The target is the N-terminal part of a MaoC-like dehydratase domain-containing protein from Cellvibrionales.

Target sequence: MTQGNTKLKSSDTGDKDHWTYDRFVEGSAIGSTLKQLDYNTIDRWNVIYDSGRFLDHMPRGLAQVIIMSAYTEVVQPRPPGNLHLGQNVEVYGIPKVGDQMSCKVFCIGKQKKKGKCLVTFQVDVGLVSTSVTLFKGQLTVLWAR

Starting minibinder sequence: MTIKEAYKKYLEAQKKDPNSKETEEAFQEYILAYAKAFMALLDGKITEEEFEKEKGDMFDDII

Here is the predicted structure of the unmutated complex.
């Protein structure tokens, strides 16, 4: 019997198949992941934004994508039917191609509203090499179960 | 496409099959629309008021 992926197991505190609303603890760290910017991502952005001006530094708009990607990598598995309700990002610094980013995900709020379960997450993204904060985001998700 | 237009496509895809490739692609388009609008704000092409209108309140406006 093997435990191939220890990251997923280290995030568990009891029996479960996926993250349910009741499993989240307000104020708790959920997990982290590493991300690295590459030229392909910048090239795709330049096409989408109709711009060739980004060469080797992250376009600030991609902070929104990185926040969401970190959340989906860390908070898994998730029940089907979850709905993204919105997110905010504050940008403090811009990484360049090759930089490694530490993305730490926290549960910062839980709320029941009109019979629906809402969870708010914060994602803190920092440069691995210097620990300098690059950006922080908050996202709210309607949690299906 | 706007954030709200992309979101409507995402909701329709999810109603059909939340685990489909179509739903994943629609979600990616929604997040990219979010990122594009945010970049327009940072570039001064739209105001904060315009950006907030583009985002809307998905819980109250859609759900």
């Amino acid at each position: 019997m093997t435990q191939g992926n220890t990251k997923l197991k280290s995030s568990d505190t009891g029996d479960k198949d996926h993250w349910t609303y009741d499993r989240f603890v307000e104020g708790s760290a959920i997990g982290s992941t590493l991300k690295q910017l590459d030229y392909n991502t910048i090239d795709r952005w330049n096409v989408i934004y109709d711009s060739g001006r980004f060469l080797d530094h992250m376009p600030r708009g991609l902070a929104q994508v990185i926040i969401m990607s970190a959340y989906t990598e860390v908070v898994q598995p998730r029940p089907p039917g979850n709905l993204h309700l919105g997110q905010n990002v504050e940008v403090y610094g811009i990484p360049k191609v090759g930089d490694q980013m530490s993305c730490k995900v926290f549960c910062i709020g839980k709320q029941k509203k009109k019979g629906k379960c809402l969870v708010t997450f914060q994602v803190d993204v920092g440069l691995v090499s210097t620990s300098v904060t690059l950006f922080k985001g908050q996202l709210t998700v309607l949690w299906a179960r | 496409m706007t954030i709200k237009e992309a979101y409507k496509k995402y909701l329709e895809a999810q109603k059909k099959d939340p685990n489909s490739k179509e739903t994943e692609e629609a979600f990616q388009e929604y997040i990219l629309a979010y990122a594009k609008a945010f970049m327009a704000l940072l570039d001064g092409k739209i105001t904060e008021e315009e950006f907030e209108k583009e985002k809307g309140d998905m819980f109250d406006d859609i759900i």

All structures and binding effects here are predicted by a model, so experiments could tell a different story.

## Variant 1: F38N

What happens when F38N puts a small amide in place of an aromatic ring in the binder's helix 2?

The mutation is predicted to impair binding, so the starting design remains the baseline. F38 lies against target Q64, V89 and V91, whereas N38 only hydrogen-bonds to Q64. The binder also shifts and loses contacts with target N82, L83 and H84. A polar bond seems a poor trade for covering the valines.

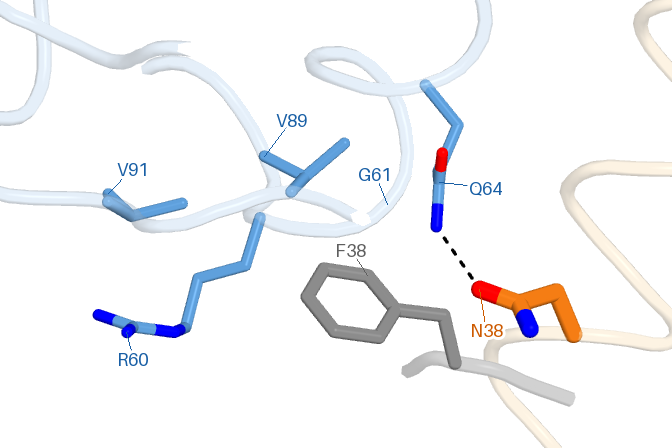
F38N beside target R60, G61, Q64, V89 and V91, with the old side chain in gray, the new one in orange and target residues in blue. Here and below, any dashes link polar atoms that lie close in one sampled model; the description keeps to bonds found in a majority of the models.

## Variant 2: L32W

How does the binder fare with L32W, a much larger side chain in helix 2?

It outperforms the baseline in silico. L32 reaches only target I48, while W32 also meets T41, R44, W45, L62 and V65. The broad indole ring probably fills a largely nonpolar space that leucine leaves open, outweighing losses elsewhere, such as the hydrogen bond from binder K55 to target N88. L32W is carried forward.

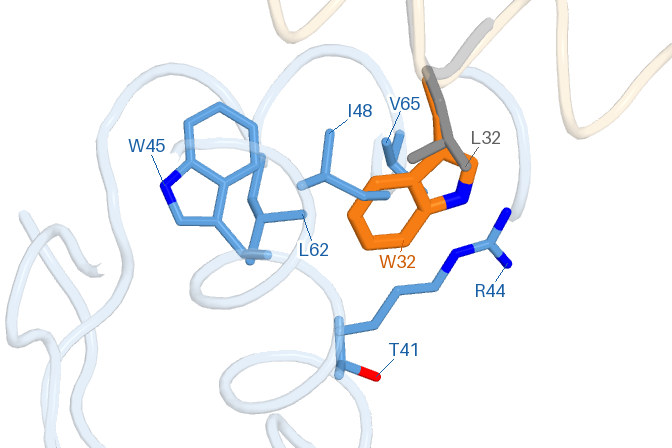
L32W with target T41, R44, W45, I48, L62 and V65.

## Variant 3: F38L

F38L keeps binder position 38 hydrophobic but removes its ring. What is the effect?

This variant underperforms in silico and is set aside. F38 touches target Q64 and V89, but L38 retains only Q64, and binder Y34 loses its own contact with that glutamine. In these surroundings, leucine appears too small to reach the target strand carrying V89.

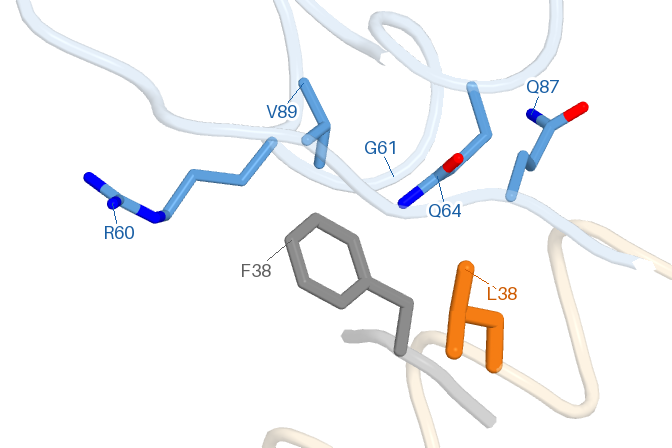
F38L with target R60, G61, Q64, Q87 and V89.

## Variant 4: Q14M

In helix 1, Q14M exchanges a polar side chain for a nonpolar one of similar length. Which way does the prediction move?

Q14M is predicted to improve binding and joins the baseline. Q14 hydrogen-bonds to the backbone of target N82; M14 instead rests on G81 and L83. Flexible methionine can mold itself to a shallow surface, and burying that surface may be worth more than a hydrogen bond that water could also supply.

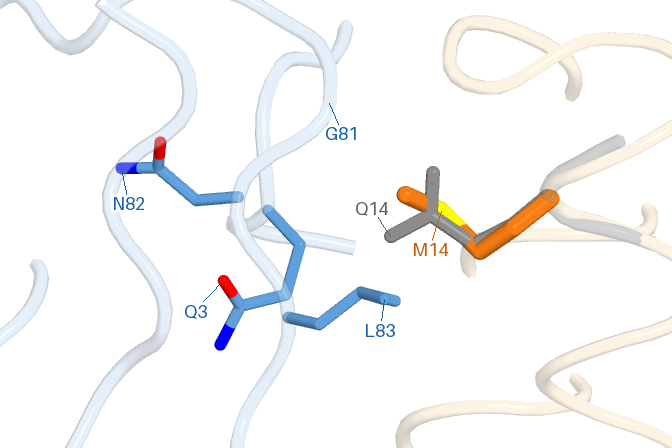
Q14M with target Q3, G81, N82 and L83.

## Variant 5: Q28L

What comes of making another glutamine nonpolar, through Q28L in helix 2?

The result underperforms in silico, and Q28 stays. The glutamine only grazes target M1, and L28 finds no lasting partner. These contacts do not explain the decline, although leaving a hydrophobic side chain exposed could contribute.

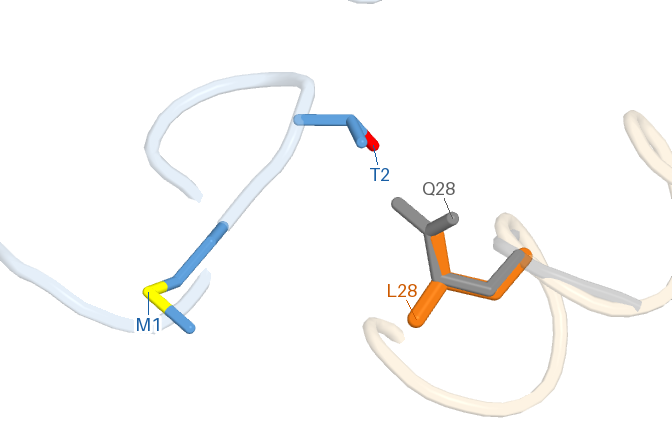
Q28L with target M1 and T2.

## Variant 6: F38L/M39D

What if leucine returns to position 38 with an acidic neighbor in helix 2, as F38L/M39D?

Together the mutations are predicted to improve binding, and both are kept. M39 spreads over target W45, Y49, F54, R60 and G61. The shorter D39 stays against W45 and G61 and hydrogen-bonds to the backbone of R60 and G61. These residues begin a target helix, where free backbone NH groups suit a carboxylate. L38 touches target G61 and V89, giving up the ring's contacts with Q64 and V91.

Because F38L alone underperforms on an earlier baseline, the gain plausibly comes from D39 or from how the pair fits together. M39D is not tested by itself.

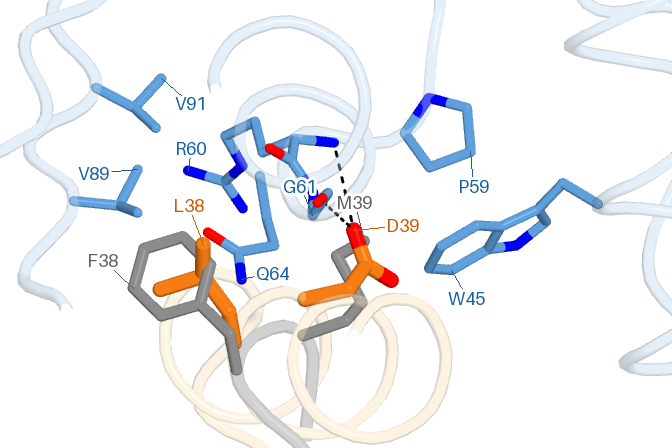
F38L/M39D with target W45, P59, R60, G61, Q64, V89 and V91.

## Variant 7: A35F/D39N/L42K/K55R

How does the design respond to A35F/D39N/L42K/K55R, spread across helices 2 and 3?

The set is predicted to impair binding severely and is dropped. In the baseline, A35 sits against target W45 and Q64, D39 bonds to the R60 and G61 backbone, L42 covers R60 and V91, and K55 brushes Q87 and N88. The variant cannot be placed reliably on the target, so its contacts are unknown. Crowding by F35 is a reasonable suspect, but no single mutation can be blamed.

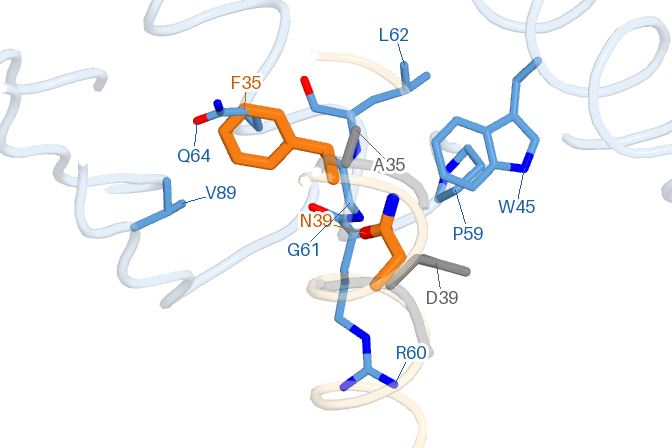
A35F and D39N, with the variant superimposed on the earlier design's pose, beside target W45, P59, R60, G61, L62, Q64 and V89.

## Variant 8: Y10T/I63D

Y10T/I63D shortens a helix 1 side chain and makes the binder's last residue acidic. What follows?

The pair underperforms by a wide margin in silico, and neither mutation is retained. Y10 lies on target L83 and H84 and bonds to the H84 backbone, while T10 makes no stable contact. I63 nestles against target L85, K113 and L118, while D63 merely skims K116. Lost nonpolar contact at either site could account for the drop, and the nearby target lysines offer the aspartate no salt bridge.

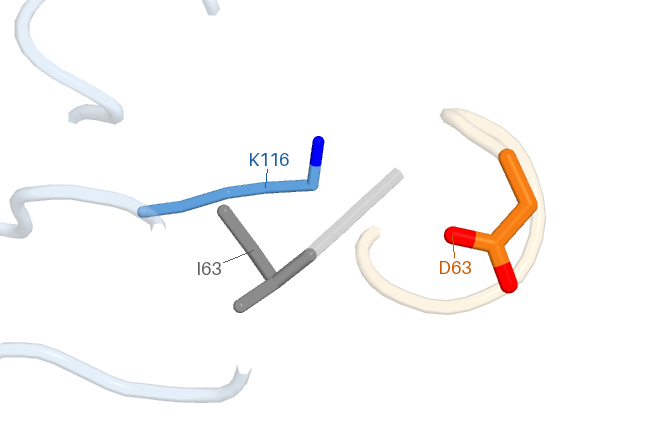
I63D near target K116, with the old binder superimposed on the new pose.

## Variant 9: A35G/D39N/L42M/D43E

What is the combined effect of A35G/D39N/L42M/D43E, all modest changes of size within helix 2?

They are predicted to impair binding, leaving the baseline as it is. N39 preserves the contacts of D39, and M42 still covers target R60 and V91, though without the backbone bond to R60. E43 loses the salt bridge from D43 to target R60, and G35 hardly reaches W45 and Q64. Weaker charge pairing and glycine's tendency to loosen helices are both possible causes.

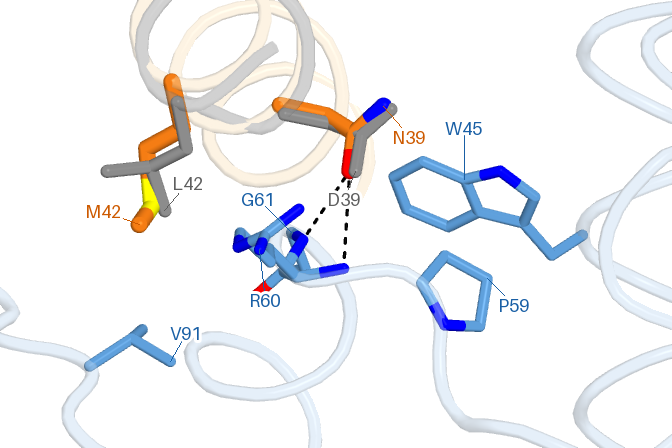
D39N and L42M with target W45, P59, R60, G61 and V91.

## Variant 10: Y30W/L42Y/M58A/F59Y

Where does Y30W/L42Y/M58A/F59Y, which alters helices 2 and 4, leave the design?

It outperforms the baseline in silico and replaces it. Y42 keeps the leucine's contacts with target R60 and V91 and adds a hydrogen bond to the V91 backbone. W30 stays on target H84 and Q87 but lacks the tyrosine's bond to Q87. A58 settles on target L85, where M58 has no consistent partner, and Y59 meets L118 where F59 meets L85.

Binder K55 also gains a bond to the target Q87 backbone. Better engagement of this strand may explain the gain, but the credit cannot be divided among the mutations.

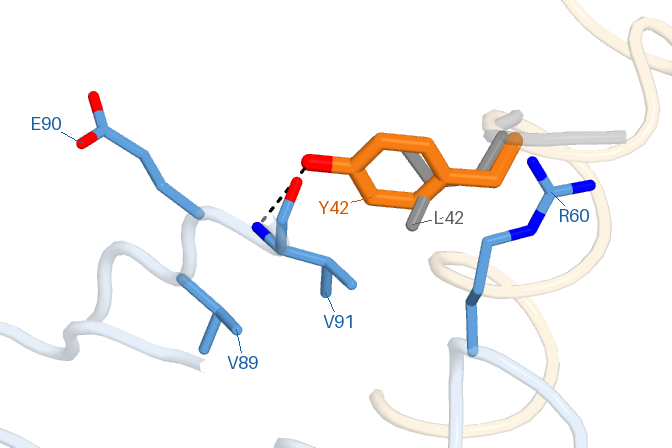
L42Y with target R60, V89, E90 and V91.

## Variant 11: Y42W/A58Q

Y42W/A58Q enlarges two of the side chains just changed. How does it compare?

The pair is predicted to impair binding and is not adopted. W42 adds contact with target V89 but loses the hydrogen bond to the V91 backbone, and Q58 only grazes L85, which A58 sits against. Binder K55 also loses its bond to the target Q87 backbone. The tyrosine hydroxyl, the compact alanine or both seem to matter more than added bulk.

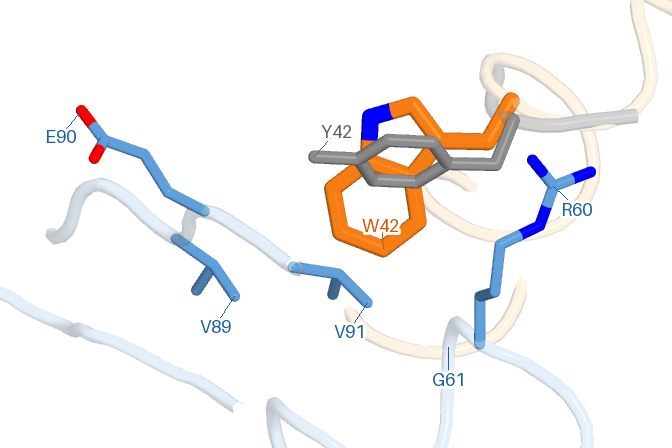
Y42W with target R60, G61, V89, E90 and V91.

## Variant 12: L38Q

What does L38Q do by placing an amide longer than asparagine at binder position 38?

It underperforms in silico, so L38 remains. Q38 still touches target G61 and gains packing and a hydrogen bond with Q64, but both it and binder Y34 lose target V89. As with F38N, bonding to Q64 apparently fails to repay uncovering the valine.

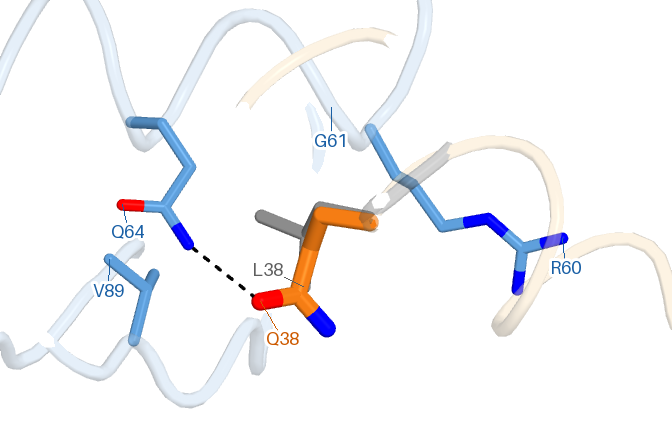
L38Q with target R60, G61, Q64 and V89.

## Variant 13: Y10W

How does swapping one aromatic residue for another, Y10W in helix 1, affect the design?

Predicted binding is essentially unchanged, and the baseline keeps Y10. W10 covers target L83 and H84 as tyrosine does, without the hydrogen bond to the H84 backbone. Ring packing may be the main job here, or new contacts, such as binder Y7 resting on target H84, may offset the loss.

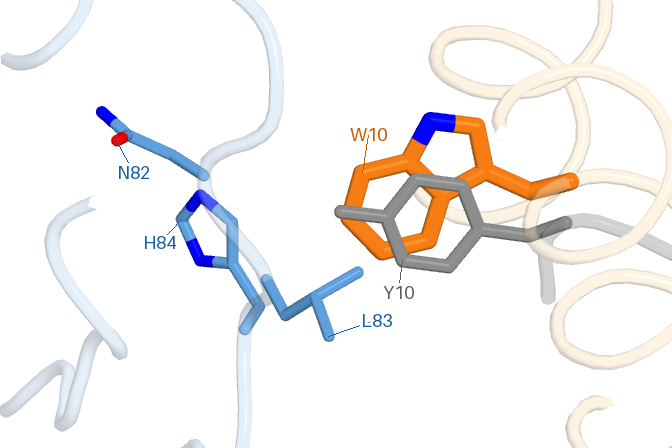
Y10W with target N82, L83 and H84.

## Variant 14: E48Q

E48Q removes a negative charge from helix 3. What is the result?

The variant performs about as well as the baseline in silico and is not carried forward. Neither E48 nor Q48 holds a contact with the target, which fits the neutral result. Binder K36 loses touch with target W45 at no evident cost.

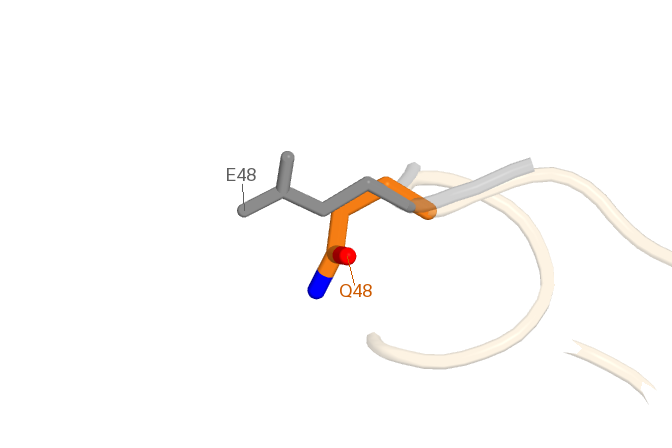
E48Q, with no target residue near enough to be shown.

## Variant 15: M14I/A35Q/D43L/I63W

What happens when M14I/A35Q/D43L/I63W changes helix 1, helix 2 and the C-terminus at once?

This combination is predicted to impair binding greatly and is discarded. In the baseline, M14 rests on target G81 and L83, A35 touches Q64, D43 forms salt bridges with R53 and R60, and I63 lies among L85, K113, K116 and L118. No trustworthy arrangement emerges for the variant, so the cause is uncertain. Leucine cannot form salt bridges, and Q35 or W63 may be too large for its site.

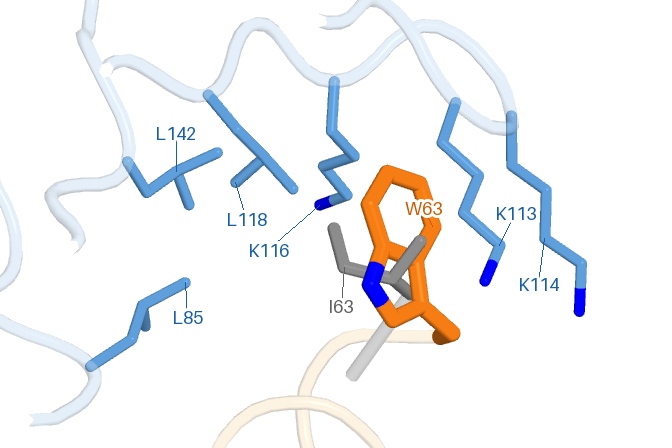
I63W with target L85, K113, K114, K116, L118 and L142.

## Variant 16: Y7L/W30T/W32D/L38M

How does Y7L/W30T/W32D/L38M, which replaces three aromatic residues and a leucine in helices 1 and 2, turn out?

It underperforms heavily in silico, and the baseline stands. L7 lacks the bond from Y7 to the target H84 backbone, and T30 loses the packing of W30 on H84 and Q87. W32 spans target R44, W45, I48, Y49, L62 and V65, whereas D32 scarcely reaches W45 and V65. M38 keeps target G61 and V89 and adds R60 and Q64, so the missing rings are the likelier cause, though none is removed alone.

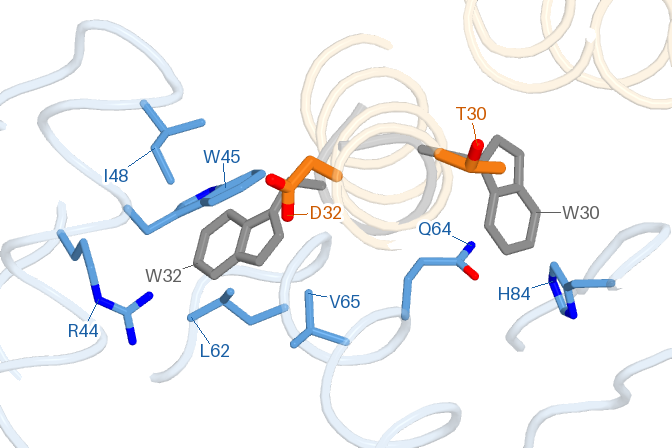
W30T and W32D with target R44, W45, I48, L62, Q64, V65 and H84.

## Variant 17: I62L

I62L moves the branch point of a side chain in helix 4. What does that do to predicted binding?

It stays about level, and I62 is retained. L62 preserves the contact with target L85 and the backbone hydrogen bond to K116 but no longer touches L83. That contact appears dispensable, perhaps because binder helix 1 also covers target L83.

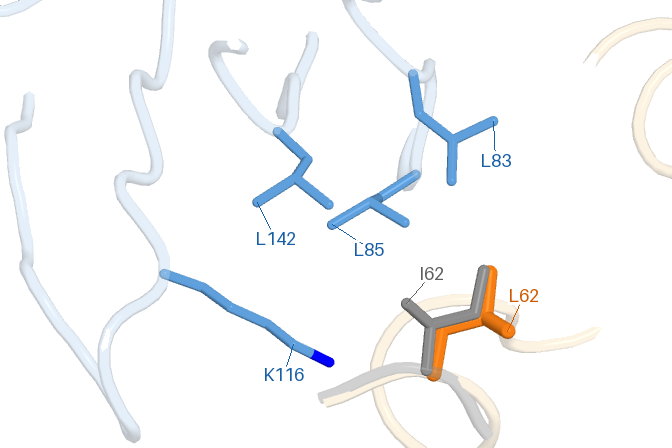
I62L with target L83, L85, K116 and L142.

## The resulting design

The best design is variant 10, which carries Q14M/Y30W/L32W/F38L/M39D/L42Y/M58A/F59Y. It far outperforms the starting design in silico, and its interface is predicted with confidence.

Final sequence: MTIKEAYKKYLEAMKKDPNSKETEEAFQEWIWAYAKALDALYDGKITEEEFEKEKGDAYDDII

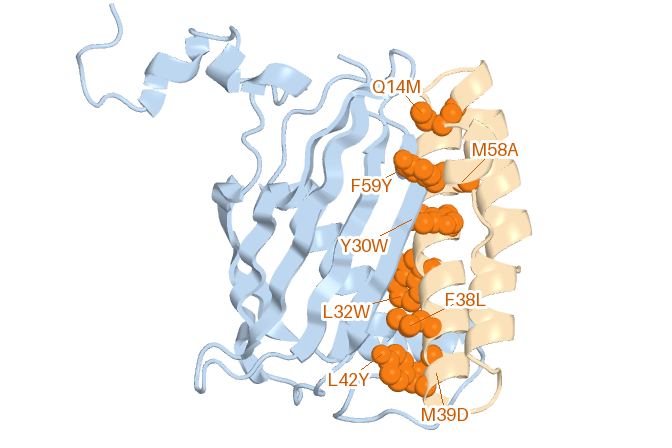
The whole final complex, with the target in pale blue, the binder in pale orange and side chains that differ from the start as orange spheres.

## What this target wants

The predictions favor an interface centered on binder helix 2, with a large aromatic residue at 32 against target W45, I48, L62 and V65. They favor a hydrophobic residue at 38 that reaches target V89, with leucine preferred only alongside D39, which caps the target helix at R60 and G61. Combined mutations also suggest alanine at 35, an aromatic ring at 30, tyrosine at 42 for the target V91 backbone, and aspartate at 43 for target R53 and R60.

On the flanks, the favored design covers target G81, L83 and H84 with methionine at binder position 14 and an aromatic residue at 10. Binder A58, Y59, I62 and I63 supply nonpolar contact around target L85 and L118.

The predictions argue against amides at binder position 38 and leucine at 28. Less certainly, since these changes come in groups, they also disfavor bulk at 35, aspartate at 63, losing the salt bridges at 43, and stripping the aromatic rings from the binding face.